# Engineering a nanobody against a peptidase M15A domain protein

The target is a Peptidase M15A C-terminal domain-containing protein from Pseudomonadota.

Target sequence: MNLKLSFHPEFCQDTLCHSDTALRCGLDNSCPPELLDNLGRLSALLGDIHRSLNICTGALKVNSGFRAEALNEKVGGVPNSQHCVGLAADVVCPEFGSPYDLALAIAQLPCEFDQLILEFGKWVHVSAAPLGQTPRRECLSIFSKDEGYLEGIVKR

Starting nanobody, numbered sequentially: QVQLQESGGGLVQAGGSLRLSCAASGTTVSKHRMGWYRQAPGKEREFVATIQYLDYANYADSVKGRFTISRDNAKNTVYLQMNSLKPEDTAVYYCAVRKLLRGYYPDEFSYWGQGTQVTVSS

This is the structural model for those sequences.
């Protein structure tokens, strides 16, 4: 059986791989062919969220999607980041509400996210599970490195 | 220091019910991912259930529909309601608190209780 995932028009490769930091630093942030199935799974997840929350075209903004390893290091990303395998995106939607409002709404959807993290009160990190793994639906918040991760979508 | 204390185990006939409890200290159950695992004699410890934010619960296929995980934040306690018990459910049941990590990692619980024995007779 051949698993071919089409990209959601709002969350295409260009959108998911775009990085202003990579452009400024001369880093290649193209998604390798072996990760395109992952990126397609991420695109489908973002499309499900976009549809389920009735978000207007263009309003769910992807601040960061796929990160090549060099880019991930440049932006201070964690080891084993799901961004590096094309399964995670950092999103905001000011039209919908605050990052807290967005994260809380996504947490209540039946969609198959792996992790949903309210980060620093400023954006929502959402990830898909790799093929063959059950999505964890894990909801976390982080407001500082010192405090670390808290379970749930926490209002600050 | 996180400490977990299980209770509610015992001997029950097949088809019966038990309710396990796990009282936590040194943490709050609403701010950590809590889970139940079990280990039959000579077997590896296996996943049973977890509960997390908004009371979203996840179950092993072998117990889905028969077991229900829940929590009481005021008592800092997590429960496992076990119905329609089978002899195959016989095991020591462990409560665990999972580390909160971002990204890919094995699910690895950091703190475990002492366990409570559940024995289901034919």
């Amino acid at each position: 059986m051949n698993l071919k995932l089409s990209f959601h028009p709002e969350f295409c490769q260009d959108t998911l791989c775009h990085s202003d930091t990579a452009l400024r630093c001369g880093l290649d942030n193209s998604c390798p062919p072996e990760l395109l199935d992952n990126l397609g799974r991420l695109s489908a997840l973002l499309g499900d969220i976009h549809r389920s929350l009735n978000i207007c075209t263009g309003a769910l903004k992807v601040n960061s999607g796929f990160r090549a390893e060099a880019l991930n290091e440049k932006v201070g990303g964690v080891p084993n980041s799901q961004h590096c395998v094309g399964l995670a995106a950092d999103v905001v939607c000011p039209e919908f509400g605050s990052p807290y409002d967005l994260a809380l709404a996504i947490a209540q959807l039946p969609c198959e996210f792996d992790q949903l993290i309210l980060e620093f009160g400023k954006w929502v990190h959402v990830s898909a599970a790799p093929l063959g793994q059950t999505p964890r639906r894990e909801c976390l918040s982080i407001f500082s490195k010192d405090e670390g991760y808290l379970e749930g979508i926490v209002k600050r | 220091q996180v400490q977990l204390q299980e209770s509610g185990g015992g001997l029950v006939q097949a088809g019966g019910s038990l309710r396990l409890s796990c009282a936590a200290s040194g943490t709050t159950v609403s701010k950590h991912r809590m889970g139940w695992y079990r280990q039959a004699p000579g077997k590896e410890r296996e996943f049973v259930a977890t509960i997390q934010y908004l009371d979203y619960a996840n179950y092993a296929d072998s117990v889905k529909g028969r077991f229900t995980i829940s929590r009481d934040n005021a008592k800092n306690t997590v429960y496992l309601q076990m119905n329609s018990l089978k002899p195959e459910d016989t095991a020591v049941y462990y409560c665990a608190v999972r580390k909160l990590l971002r990204g890919y990692y094995p699910d690895e619980f950091s703190y475990w209780g002492q366990g409570t024995q559940v024995t289901v007779s034919s």

All structures and binding outcomes here are predictions from modeled interfaces, not measurements.

## H32→R, Q52→Y and L54→T

In the starting binder, H32 hydrogen-bonds through its backbone to target E151, Q52 bonds to the backbone of target R136 and R137, and L54 rests against target A107. Following H32→R, Q52→Y and L54→T, predicted binding is greatly reduced. The mutant cannot be placed reliably, so contacts offer no explanation.

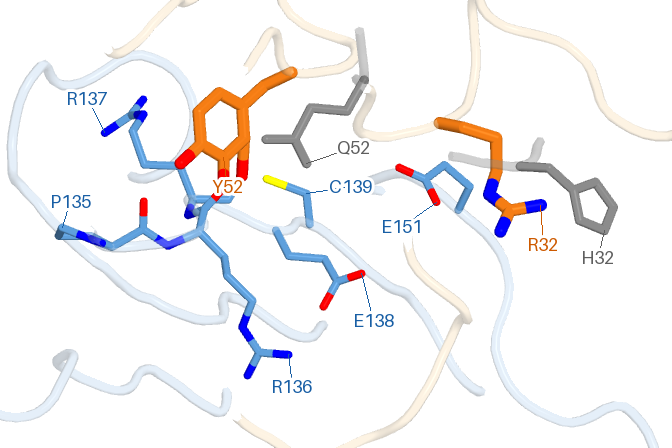
Q52→Y and H32→R, with old side chains gray, new ones orange and target residues, including R136, R137 and E151, blue. Dashes in these pictures mark polar contacts in a single prediction; the text goes by what most predictions agree on, which may be fewer bonds.

## R33→S, G103→I and Y105→F

Binder R33 forms a salt bridge with target E138, the G103 backbone bonds to target Q115 and R136, and Y105 bonds to target R136 and E138. The variant carrying R33→S, G103→I and Y105→F loses much of its predicted affinity. Its pose is uncertain, but removing a charge and a hydroxyl may leave target E138 poorly partnered.

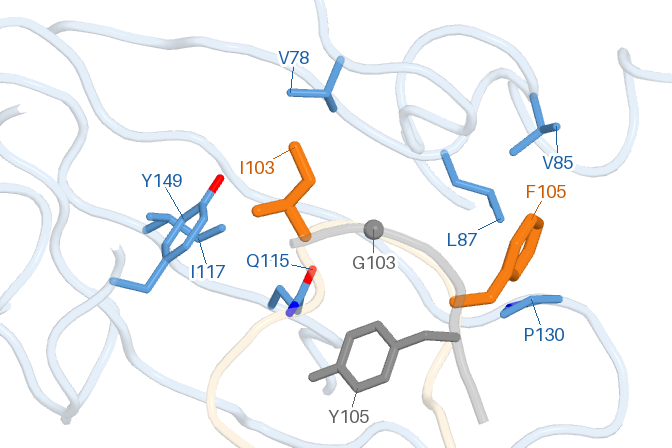
G103→I and Y105→F near target Q115, I117 and P130.

## Y53→K, R102→N and Y104→F

Binder Y53 lies against target C139, G152 and I153, R102 pairs with target E119, and Y104 meets target N80, Q82 and P130. With Y53→K, R102→N and Y104→F, the complex is expected to be far less stable. No dependable arrangement emerges; lost aromatic packing or charge pairing could contribute.

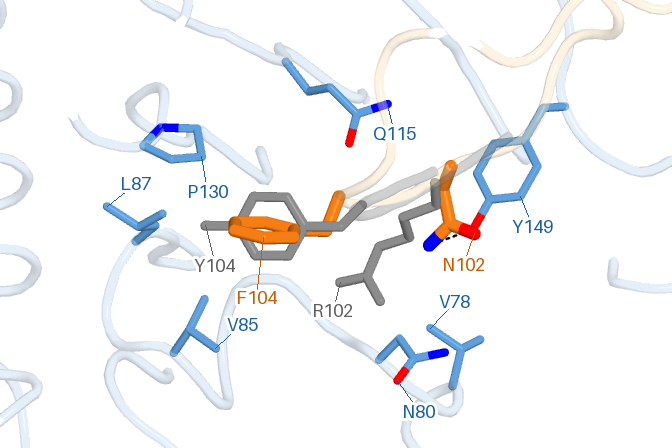
R102→N and Y104→F near target N80, P130 and Y149.

## K31→Q, Q52→E and Y105→E

Binder K31 grazes target E151, while Q52 and Y105 hydrogen-bond along target R136 to E138. Following K31→Q, Q52→E and Y105→E, predicted binding falls sharply. The geometry is unresolved, though the added negative charge may be repelled by target E138 and E151.

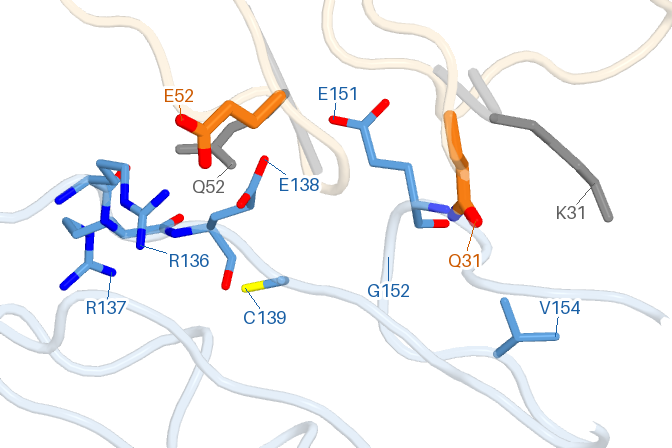
Q52→E and K31→Q, overlaid on the earlier pose, near target R136, E138 and E151.

## R33→K and Y104→G

The starting design is still the running best. Its R33 pairs with target E138, while Y104 shares a backbone hydrogen bond with target N80 and leans on target Q82 and P130. The R33→K, Y104→G variant gains substantially in predicted affinity and becomes the running best.

K33 keeps the salt bridge, G104 has no lasting contact, and the binder shifts. Binder R98, already paired with target E138, also reaches target E151; R102 meets target D146 and leaves the like-charged target R67; and P106 replaces L100 against target L140. Glycine's flexibility may permit this better seating, although neither swap is tested alone.

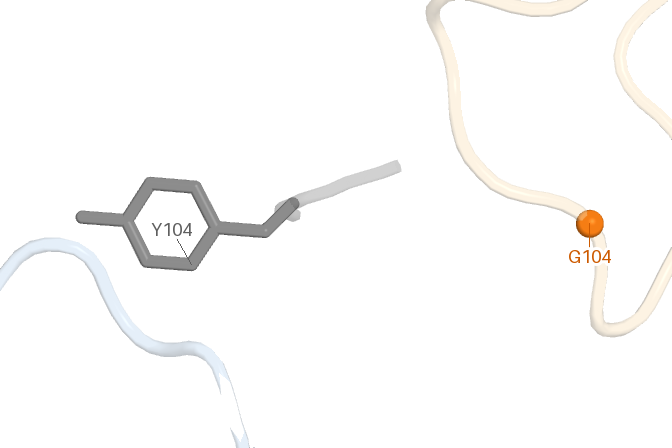
Y104→G, with the old binder overlaid on the new pose.

## Q52→Y and Y105→H

Binder Q52 still holds the backbone of target R136 and R137, whereas Y105 now lacks a steady partner. If the binder acquires Q52→Y and Y105→H, the modeled complex becomes much less stable. Y52 engages target E138, C139 and E151 instead, H105 brushes target Y149, and binder N58 loses its bond to the target R136 backbone. The ring's contacts probably cannot replace those backbone bonds.

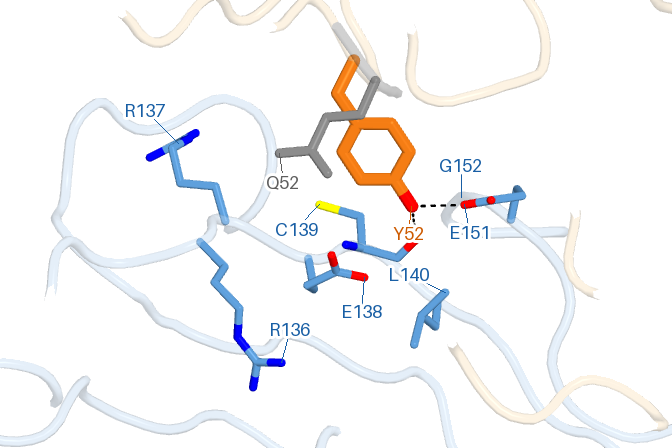
Q52→Y near target R136, R137, E138, C139 and E151.

## L100→P and Y105→F

Binder L100 lies across target Y149, L150 and E151, and Y105 is unengaged. Following L100→P and Y105→F, predicted binding is reduced. In a shifted pose, F105 finds target D114, P130, Q133 and R136, but P100 misses target L150, and binder N58, R102 and P106 lose contacts. These losses seem to outweigh the new packing.

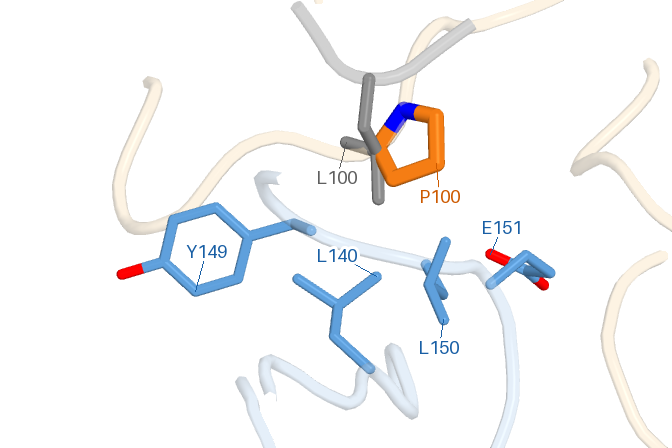
L100→P near target Y149, L150 and E151, with the old binder overlaid on the new pose.

## R98→K, L100→I and R102→Y

Binder R98 bridges target E138 and E151, L100 covers target Y149 to E151, and R102 bonds to the target D146 backbone. The variant with R98→K, L100→I and R102→Y suffers a large loss of predicted affinity.

The binder moves: K98 keeps target E138 but sits near the positive target R136, I100 retains only target Y149, and Y102 meets target I142, K145 and Y149. Arginine's broad guanidinium group may span the glutamates better than lysine's amine can.

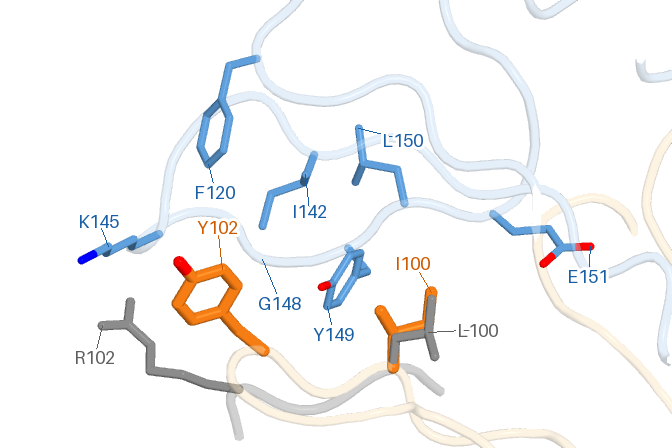
R102→Y and L100→I in the new pose, near target I142, K145 and Y149.

## K99→V, L101→P and F109→M

Binder K99, L101 and F109 have no persistent target contacts. With K99→V, L101→P and F109→M, the complex is predicted to be more stable, and this mutant becomes the running best. P101 only skims target E147, and V99 and M109 remain unengaged. Contacts do not explain the gain, though proline might stiffen the CDR3 loop favorably.

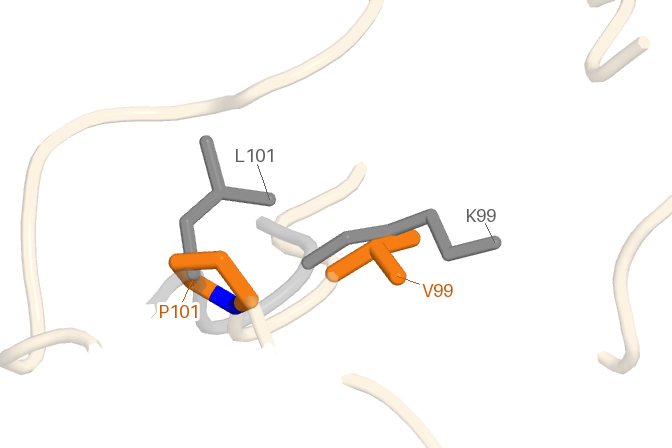
L101→P and K99→V in the binder.

## K33→H and Y105→M

Binder K33 pairs with target E138, and Y105 now rests on target Y149. Following K33→H and Y105→M, computed binding is much weaker. M105 keeps that packing, but H33 merely grazes target E151. Histidine is mostly uncharged, so losing the salt bridge without a replacement is a plausible cause.

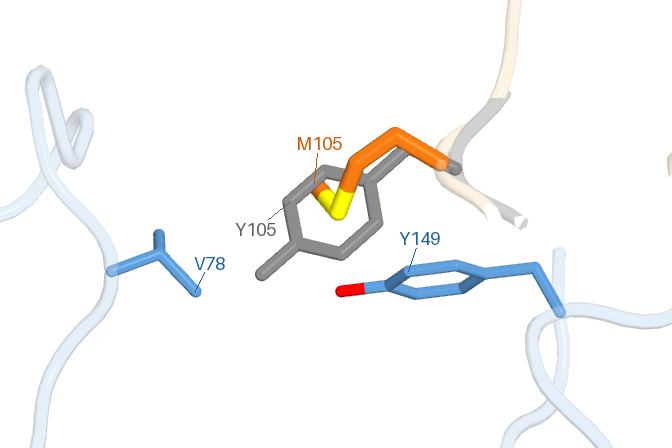
Y105→M near target V78 and Y149.

## N58→W and G103→H

Binder N58 bonds to the target R136 backbone, and G103 pairs backbone to backbone with target D146 and E147. The N58→W, G103→H variant loses predicted affinity. W58 leans on target T134, and H103 scarcely reaches target K145. The larger side chains probably prevent the close approach those hydrogen bonds need.

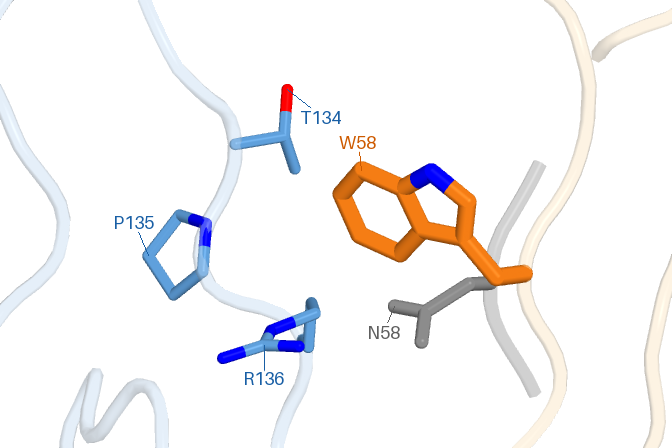
N58→W near target T134, P135 and R136.

## K33→R and Q52→G

Binder K33 pairs with target E138, and Q52 holds the backbone of target R136 and R137. Given K33→R and Q52→G, the complex is expected to be far less stable. R33 bonds to the target R136 backbone instead, while G52 loses contact. Removing glutamine's amide likely costs an anchor, though the restored arginine may share responsibility.

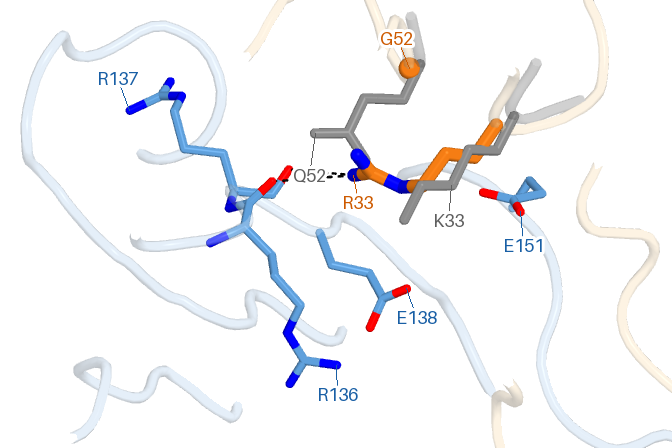
K33→R and Q52→G near target R136, R137 and E138.

## Y53→L and R98→S

Binder Y53 covers target C139, G152 and I153, and R98 bridges target E138 and E151. Following Y53→L and R98→S, predicted binding drops steeply. There is no trustworthy pose to inspect, but serine cannot form salt bridges, and leucine may cover the patch less well than a ring.

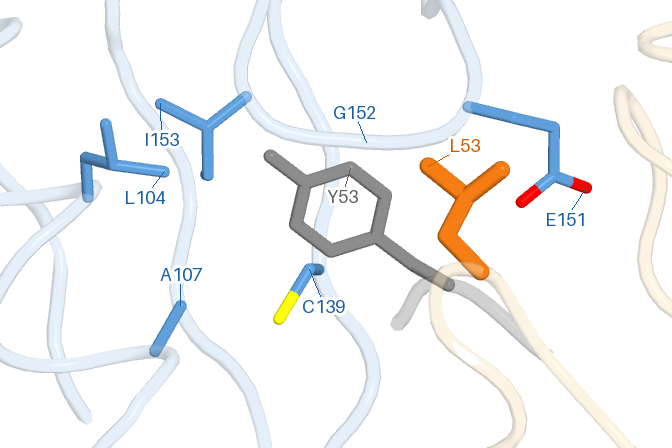
Y53→L, overlaid on the earlier pose, near target C139, G152 and I153.

## L54→Q and R102→Y

Binder L54 sits against target A107, while R102 now only brushes target D146 and E147. The L54→Q, R102→Y variant has far lower predicted affinity. Neither new residue holds a contact, and binder Y53 loses its packing against target C139 and I153. Leucine's hydrophobic contact may help seat the neighboring ring.

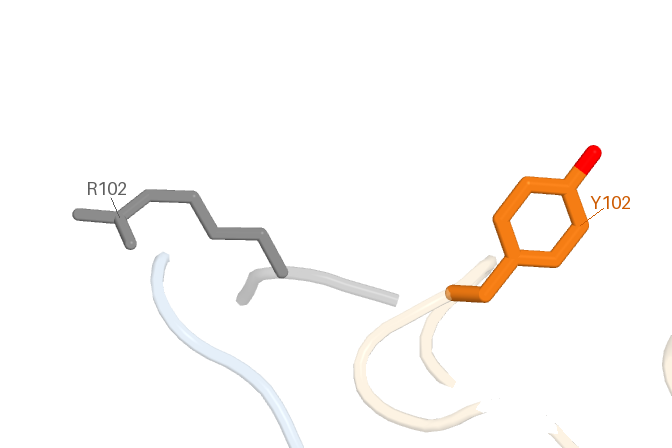
R102→Y, with the old binder overlaid on the new pose.

## Y56→H and P106→T

Binder Y56 lies against target R137, and P106 against target L140 and Y149. Once the binder acquires Y56→H and P106→T, the modeled complex is more stable, making this the running best.

H56 keeps the packing and adds hydrogen bonds to target R137 and the backbone of target A107 and R137. T106 is unengaged and K33 loses its salt bridge, but binder Y105 now bonds to target R136 and E138. The compact, polar imidazole may suit this exposed backbone, although either swap could drive the gain.

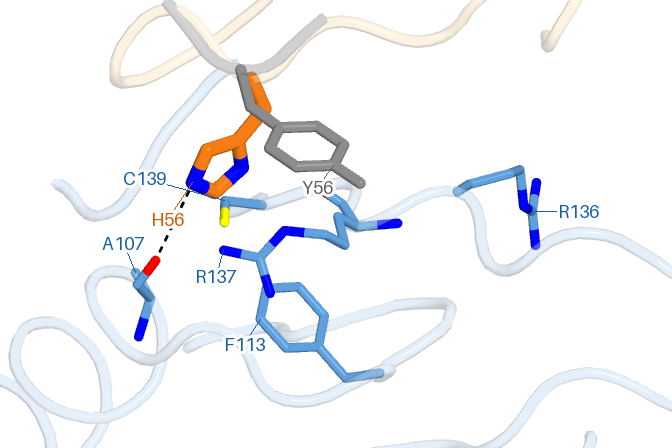
Y56→H near target A107, F113 and R137.

## H56→G and R102→Y

Binder H56 bonds to target A107 and R137, while R102 skims target D146 and E147. Following H56→G and R102→Y, predicted binding is greatly reduced. G56 loses contact, Y102 meets target V78, I142 and K145, and the pose shifts, detaching binder Q52 and L54 from their partners. New contacts with target E151 apparently cannot offset the disruption of CDR2.

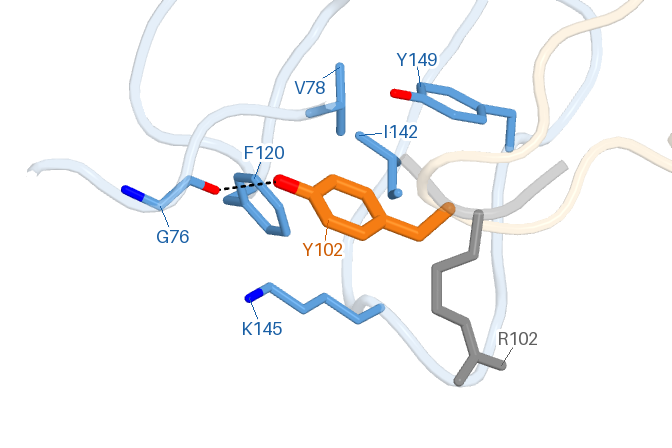
R102→Y in the new pose, near target V78, I142 and K145.

## The final design and what the target favors

The best design carries R33→K, Y56→H, K99→V, L101→P, Y104→G, P106→T and F109→M. Its interface is confidently modeled, and its predicted binding far exceeds the start's.

Final sequence: QVQLQESGGGLVQAGGSLRLSCAASGTTVSKHKMGWYRQAPGKEREFVATIQYLDHANYADSVKGRFTISRDNAKNTVYLQMNSLKPEDTAVYYCAVRVLPRGGYTDEMSYWGQGTQVTVSS

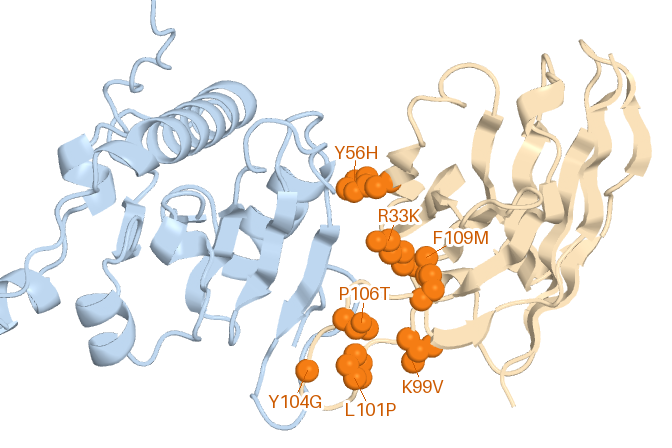
The final complex, with the target pale blue, the binder pale orange and changed side chains as orange spheres.

In CDR2, the predictions favor polar side chains that hydrogen-bond to the target backbone around R136 and R137: binder Q52, H56 and N58. Beside them, aromatic Y53 covers target C139, G152 and I153, and hydrophobic L54 meets target A107.

In CDR3, they favor arginine at 98 between target E138 and E151, leucine at 100 across target Y149 to E151, and glycines at 103 and 104, the first bonding to the target backbone. Binder Y105 offers its hydroxyl to target R136 and E138, and acidic D107 pairs with target R136.

The predictions argue against bulk at binder positions 58 and 103, replacing Q52 or R98, and stripping the side chain from 56. Every mutant with tyrosine at 102 also fares poorly. Because the swaps come in groups, these single-position preferences remain inferences.